Client: The target is a lipocalin-like domain-containing protein from Azospirillum.

Target sequence: MTAARRCKVLGKWRLTEADQWDRAYLDLVEPAYIRFDEDGRSEMVFGALQADLGCETGVSIIFFDFEGNDEMTSIHGTGTAELAEDESLEVEISIHHGDEILIKAHRW

Starting binder: SLFKAYREVMKAKSEKKAEKVANEIAKILLDELERLLDSGEDHEEEIKEIAAMIRFLKRNYGKGFSEETLEGIKRVLGRLN

Backbone model:
């Protein structure tokens, strides 16, 4: 594999808008983010949720699964993060036995 | 697109149904991936994205994959080294 085909979605992204939550809730504990790390732990934080990610990288999309907590409740699920033409990120999160959340992000 | 295939798995109402749907999608993706590899044309980005989805499906739903599908994954994805 060459460096020219490295996944464009790697790095840290600020989560700015969600279809179900206002900005104040997204940033409830800290500024909401998702971080895709090729050599370390990928993770996401928004609202009271914190989770570790397992990722499968394409070029302009990452498919991931996650496991973590929403306050005191263990949660897990899957999601996708796709690079849009305007270089923003579109994130879809599906919590197992829970909500589906659409989130817009920009590189941080 | 691959994003729509992912959503079909997510719509399944039970884990066993999700595993069955994931196996069917993986077989379709393997056929498409093999076609792209055999074409001799540069499809690097599409190949990588299909491969990522196959790996994702195997990791999350692979308990339900048939032996045919598992052998196909080993054979076809092995060509990406």
């Amino acid at each position: 594999m060459t460096a020219a085909r490295r996944c464009k979605v790697l790095g840290k992204w600020r989560l700015t808008e969600a279809d179900q939550w206002d900005r104040a809730y997204l940033d409830l504990v800290e500024p909401a983010y998702i971080r895709f790390d090729e050599d370390g732990r990928s993770e996401m934080v928004f609202g009271a949720l914190q989770a570790d990610l397992g990722c499968e990288t394409g070029v302009s999309i990452i498919f991931f699964d996650f496991e973590g907590n929403d306050e005191m409740t263990s949660i897990h699920g899957t999601g996708t993060a796709e690079l849009a033409e305007d270089e923003s990120l579109e994130v879809e999160i599906s919590i197992h036995h829970g909500d589906e959340i659409l989130i817009k992000a920009h590189r941080w | 697109s691959l994003f729509k295939a992912y959503r079909e798995v997510m719509k399944a109402k039970s884990e066993k149904k999700a595993e069955k749907v994931a196996n069917e999608i993986a077989k379709i993706l393997l056929d498409e991936l093999e076609r792209l590899l055999d074409s001799g044309e540069d499809h690097e980005e599409e190949i990588k994205e299909i491969a990522a989805m196959i790996r994702f499906l195997k990791r999350n739903y692979g308990k339900g994959f048939s032996e045919e599908t598992l052998e196909g994954i080993k054979r076809v994805l092995g060509r990406l080294n």

Consultant: All the structures and binding effects here are computed predictions, not measurements.

Client: What happens to binding if we go with M53L?

Consultant: It is predicted to improve, so this mutant becomes the baseline. Both side chains rest against target F63 from the binder's third helix. Leucine is less flexible, which may make that hydrophobic contact cheaper to form.

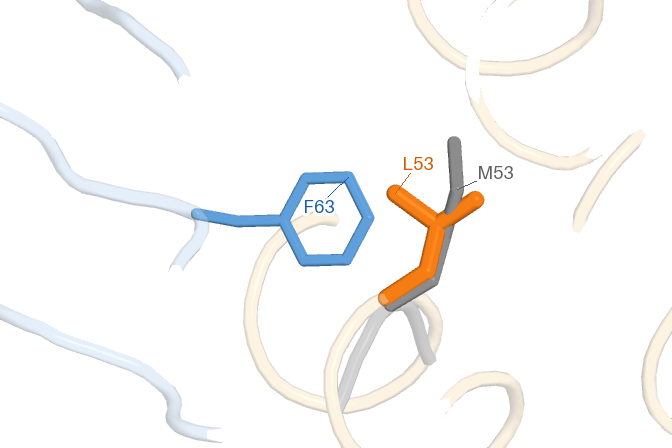
M53L beside target F63, with the old side chain gray, the new one orange and target residues blue. The close-ups each come from a single predicted structure, whose polar contacts are dashed; the text follows the consensus of the predictions, so the two can differ.

Client: Will N60H let the binder engage the target more strongly?

Consultant: No, less strongly in the prediction, so N60 stays. Either residue hydrogen-bonds from helix 3 to target D65, and the contacts don't explain the drop.

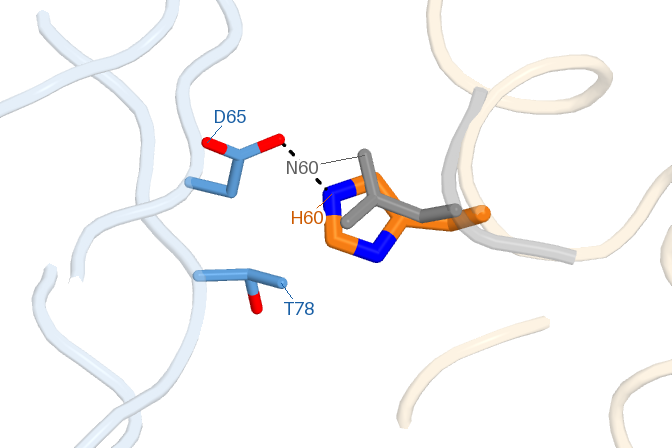
N60H near target D65 and T78.

Client: Is it true that E49R would leave binding unaffected?

Consultant: No, predicted binding drops sharply. Binder E49, in helix 3, hydrogen-bonds to the target's loop backbone at V59 and S60. Arginine trades those bonds for a salt bridge to target E82, apparently a poor exchange.

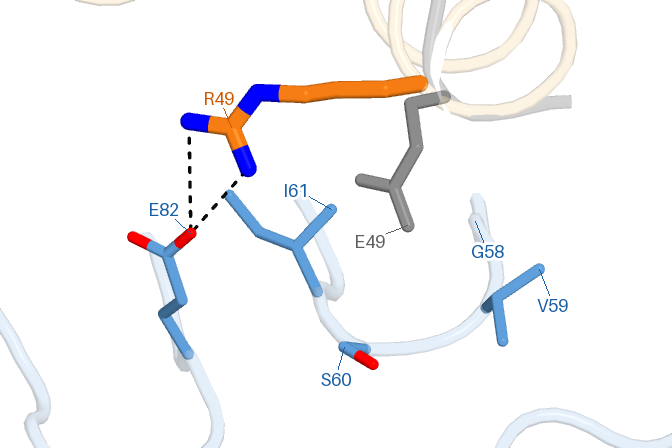
E49R with target G58 to I61 and E82.

Client: Pick the word for the A52W+F56K mutant's binding: stronger or weaker?

Consultant: Far weaker, as modelled. In the baseline's helix 3, A52 fits against target E56, T57 and F63, while F56 lies on target E56, F63, F64 and T78. The mutant cannot be placed reliably. Crowding and lost aromatic packing are both plausible, but this pair doesn't separate them.

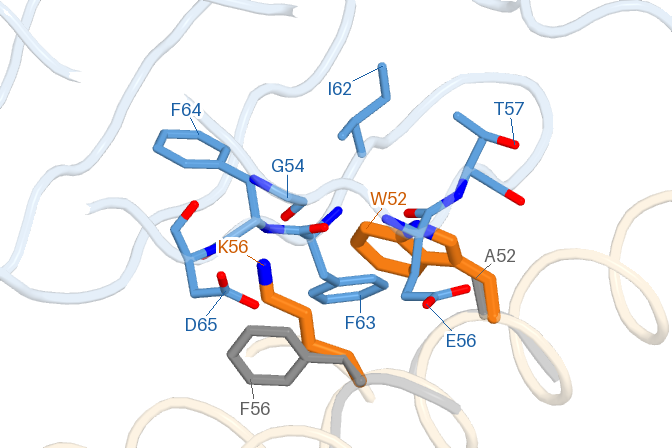
A52W+F56K laid onto the baseline's pose, near target E56, T57, F63 and F64.

Client: What does L53F do to binding?

Consultant: Predicted binding is roughly unchanged, and L53 stays. Phenylalanine meets target F63 as leucine does, so the extra bulk seems to add nothing.

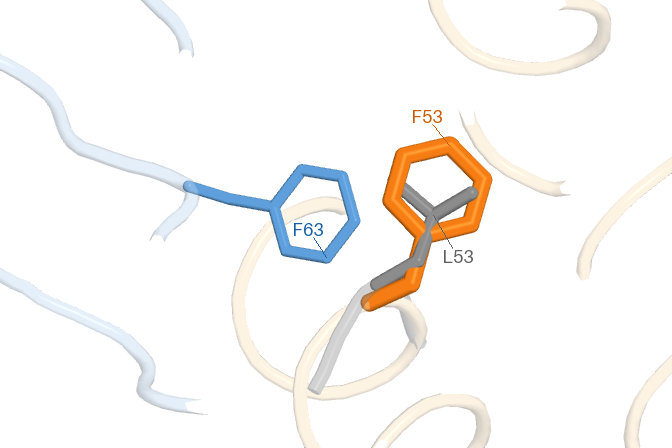
L53F beside target F63.

Client: Will K48L give a stronger hold on the target?

Consultant: Yes, a stronger one is expected, and L48 joins the baseline. This helix 3 position loses a hydrogen bond to the backbone of target R5 but still touches target V59. Leucine may suit that nonpolar neighbor better than a charged lysine does.

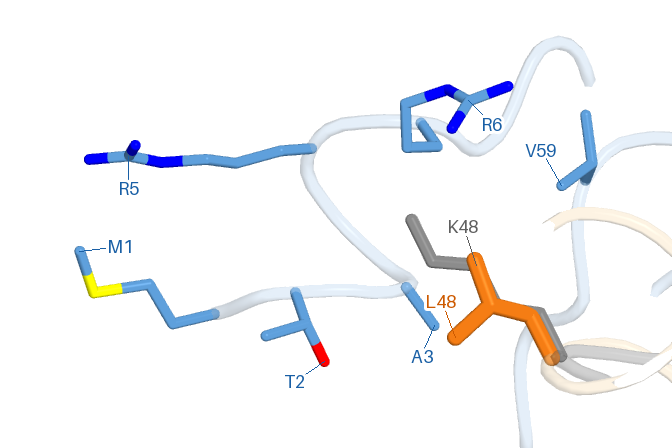
K48L near target R5, R6 and V59.

Client: Would F3Y leave binding as it is?

Consultant: No, computed binding rises, and Y3 is carried forward. In helix 1, phenylalanine only grazes target T80 and E92. Tyrosine settles against both and hydrogen-bonds to E92, which probably accounts for the gain.

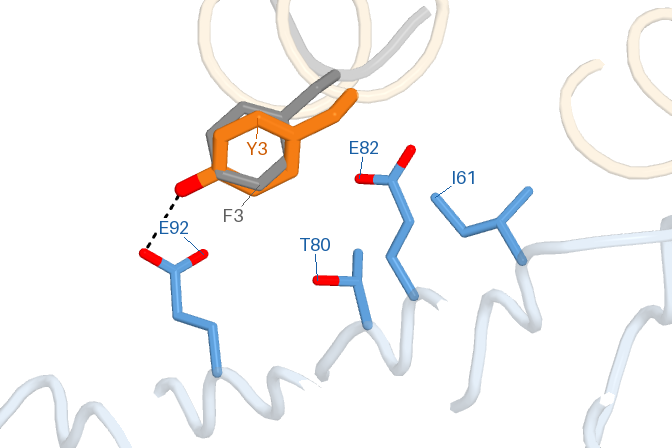
F3Y with target I61, T80, E82 and E92.

Client: Stronger or weaker with K74E?

Consultant: Neither; the predictions are about equal, so K74 stays. This helix 4 position makes no lasting contact with the target, whichever charge it carries.

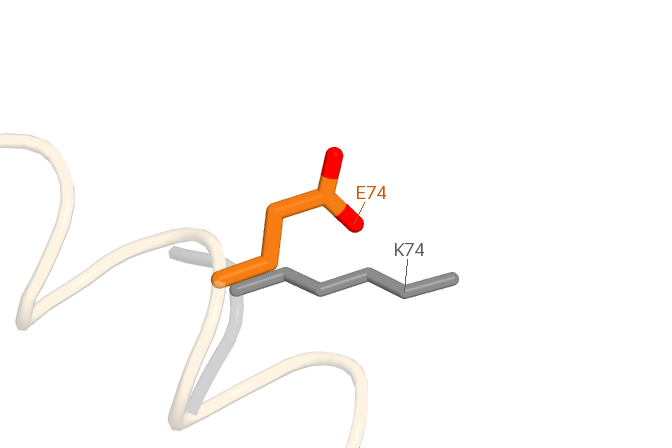
K74E, with no target residue close enough to draw.

Client: What happens if we go with F56M?

Consultant: Predicted binding gets much weaker. Methionine still reaches target E56, F63 and F64, and adds D65, but leaves T78. Binder Y3 and Y6 also lose their hydrogen bonds to target E92 and T78, respectively. The flat ring may help seat both contacting helices.

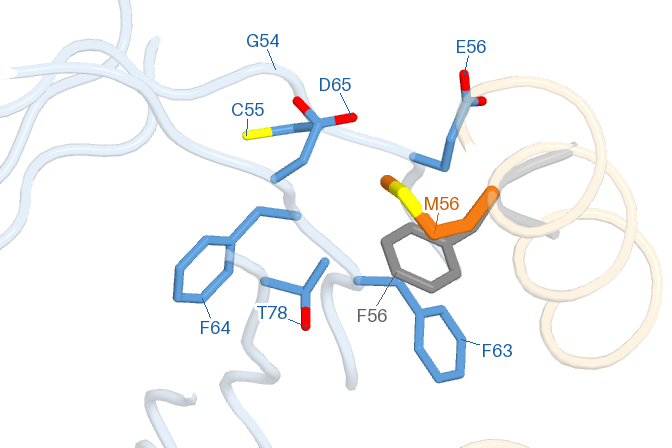
F56M among target E56, F63, F64, D65 and T78.

Client: Will Y6V make the binder engage more strongly?

Consultant: No, less strongly, as modelled. From helix 1, Y6 covers target F63, G79 and T80, and hydrogen-bonds to T78 and the G79 backbone. Valine keeps no consistent contact, presumably being too short.

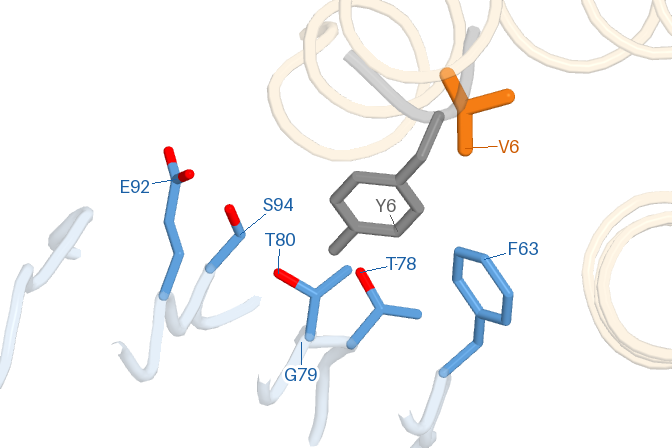
Y6V facing target F63 and T78 to T80.

Client: Is it true that A52H would make no difference?

Consultant: No, predicted binding falls steeply. Alanine sits close against target E56, T57 and F63, whereas the histidine mutant has no dependable bound arrangement. There is probably room for only a small side chain.

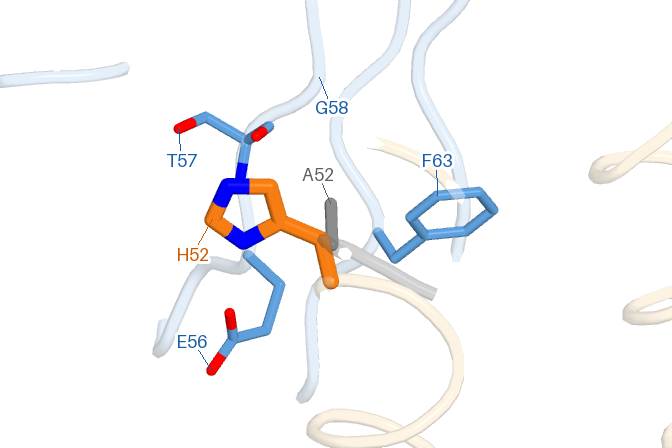
A52H beside target E56, T57, G58 and F63.

Client: Which word fits R59F, stronger or weaker?

Consultant: Weaker, by prediction. Binder R59, in helix 3, forms salt bridges with target E56 and D65 and hydrogen-bonds to the G54 backbone. Phenylalanine merely touches D65, and binder N60 loses its hold there too. This acidic patch seems to favor a positive charge.

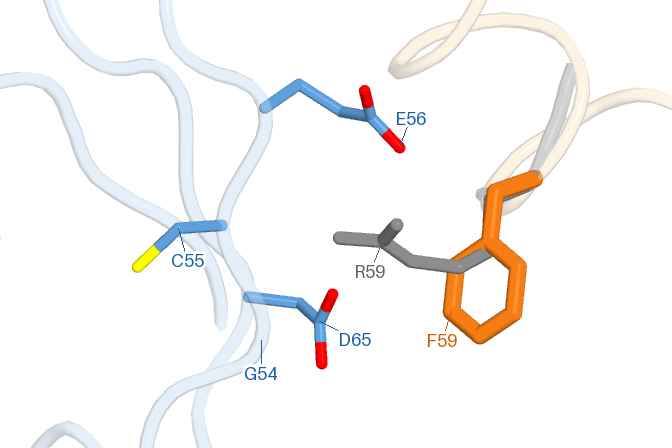
R59F with target G54, C55, E56 and D65.

Client: How does binding respond to F56Y?

Consultant: It gets much weaker in the prediction, so F56 stays. Tyrosine touches the same target residues, E56, F63, F64 and T78, so the contacts offer no clear cause. Its hydroxyl may be costly to bury.

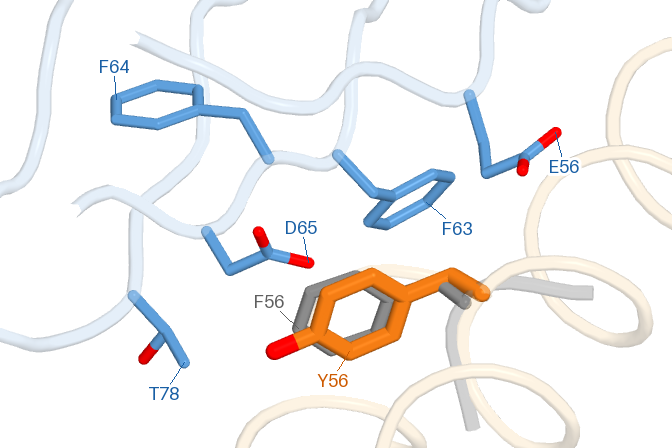
F56Y among target E56, F63, F64, D65 and T78.

Client: Will Y6L+E44D strengthen the interaction?

Consultant: No, it is expected to weaken. Leucine keeps only target F63, losing tyrosine's hydrogen bonds. In helix 3, position 44 exchanges a salt bridge with target R6 for contact with target M1. The loss at position 6 echoes Y6V, though either replacement could contribute.

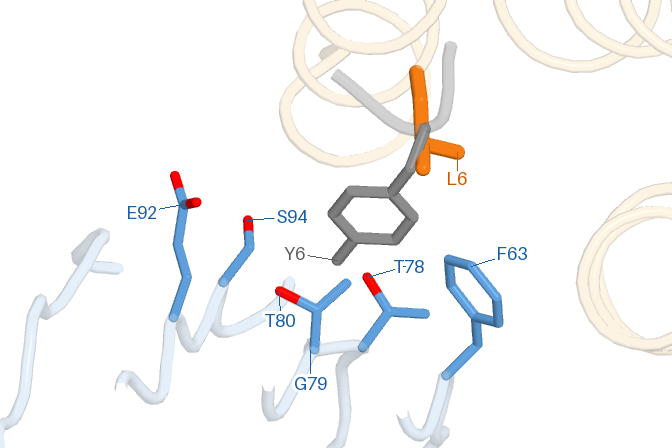
Y6L facing target F63 and T78 to T80.

Client: Would binding be unaffected by Y3K+E49N?

Consultant: No, predicted binding rises, and both enter the baseline. Position 3 leaves target T80 and E92 to touch I61 and form salt bridges with E82 and E90. N49 keeps the bonds to the target's V59 and S60 backbone, loses the one to I61, and adds one to the S60 side chain. Binder E45 also gains a salt bridge with target K8. Neither replacement can be credited alone.

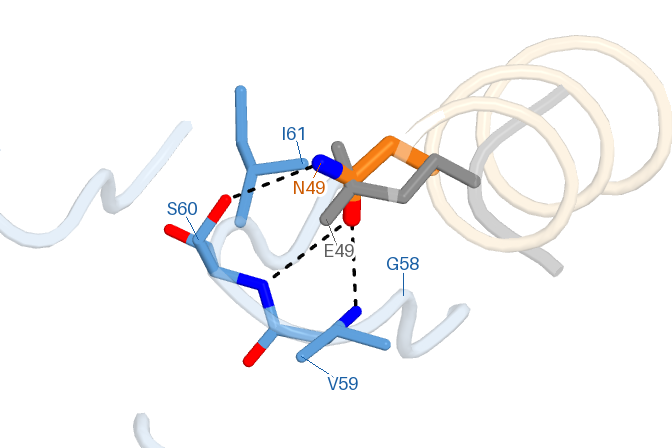
E49N beside target G58, V59, S60 and I61.

Client: Is the N49M mutant stronger or weaker?

Consultant: Weaker, as computed. Methionine retains contact with target I61 but forfeits the hydrogen bonds to V59 and S60. Together with E49R, this suggests that the loop needs a partner able to bond to its backbone.

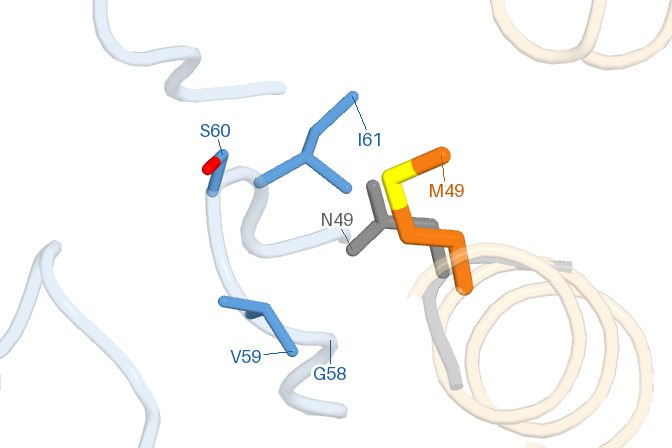
N49M beside target G58, V59, S60 and I61.

Client: What happens to binding with Y6W?

Consultant: Nothing much is predicted, and Y6 stays. Tryptophan still covers target F63, G79 and T80 and bonds to T78. It loses hydrogen bonds to target G79 and S94 but leans on E92 and S94. Either large aromatic hydrogen-bond donor appears to serve.

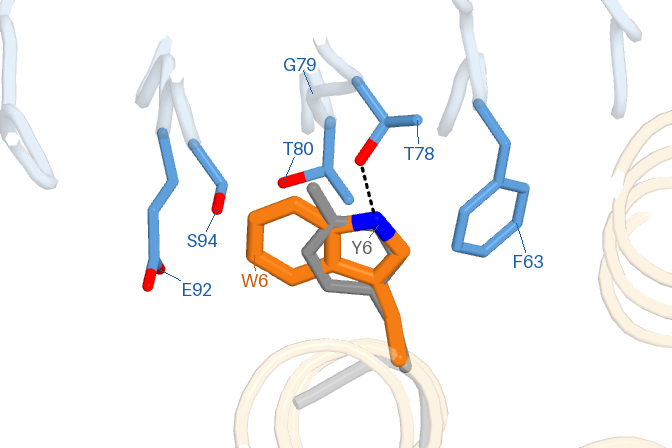
Y6W with target F63, T78 to T80, E92 and S94.

Client: Will E15Q let the binder engage more strongly?

Consultant: No, about as strongly in the prediction, so E15 stays. Neither residue maintains contact with the target from this spot in helix 2.

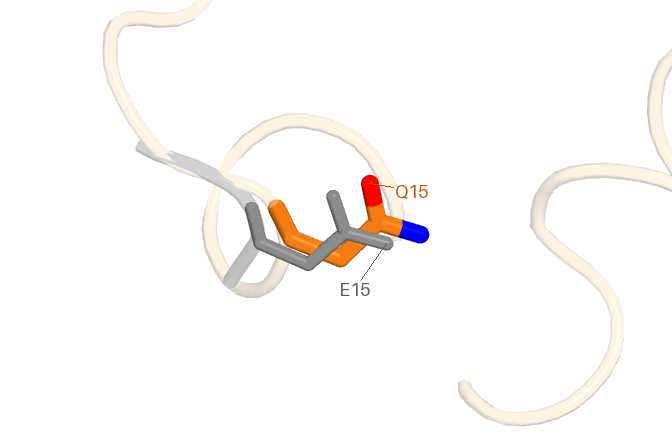
E15Q, with no target residue near enough to show.

Client: Which design comes out best overall?

Consultant: The one carrying F3K+K48L+E49N+M53L relative to the start, which it far surpasses in predicted binding. Its interface is modelled with confidence.

Final binder: SLKKAYREVMKAKSEKKAEKVANEIAKILLDELERLLDSGEDHEEEILNIAALIRFLKRNYGKGFSEETLEGIKRVLGRLN

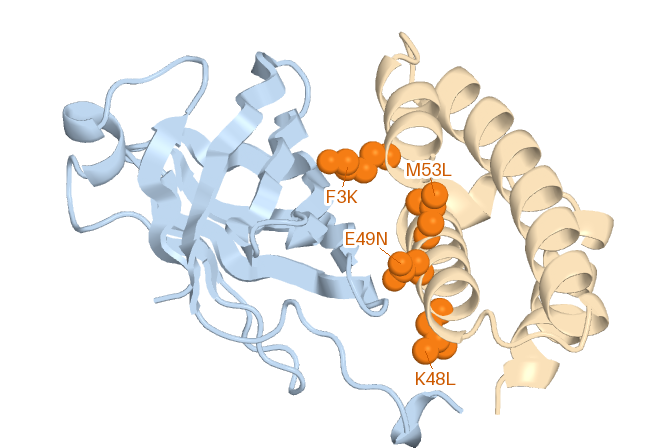
The final complex, with the target pale blue, the binder pale orange and side chains that differ from the start as orange spheres.

Client: So what does this target want from a binder?

Consultant: The predictions favor a closely fitted hydrophobic center around target F63, supplied by binder helices 1 and 3. That means a small alanine at 52, leucine or phenylalanine at 53, and specifically phenylalanine at 56. Binder position 6 does best with tyrosine or tryptophan bonding to target T78, and 48 with leucine against target V59.

Around that center, they favor matched polar groups: asparagine or glutamate at binder 49 for the target's V59 and S60 backbone, arginine at 59 for target E56 and D65, and asparagine at 60 for D65. Binder position 3 can use tyrosine to reach target E92 or, at least alongside N49, lysine to reach target E82 and E90.

They argue against bulk at binder 52, even conservative replacements at 56, smaller aliphatic residues at 6, arginine or methionine at 49, phenylalanine at 59 and histidine at 60. The replacements away from the interface, at 15 and 74, bring no predicted benefit.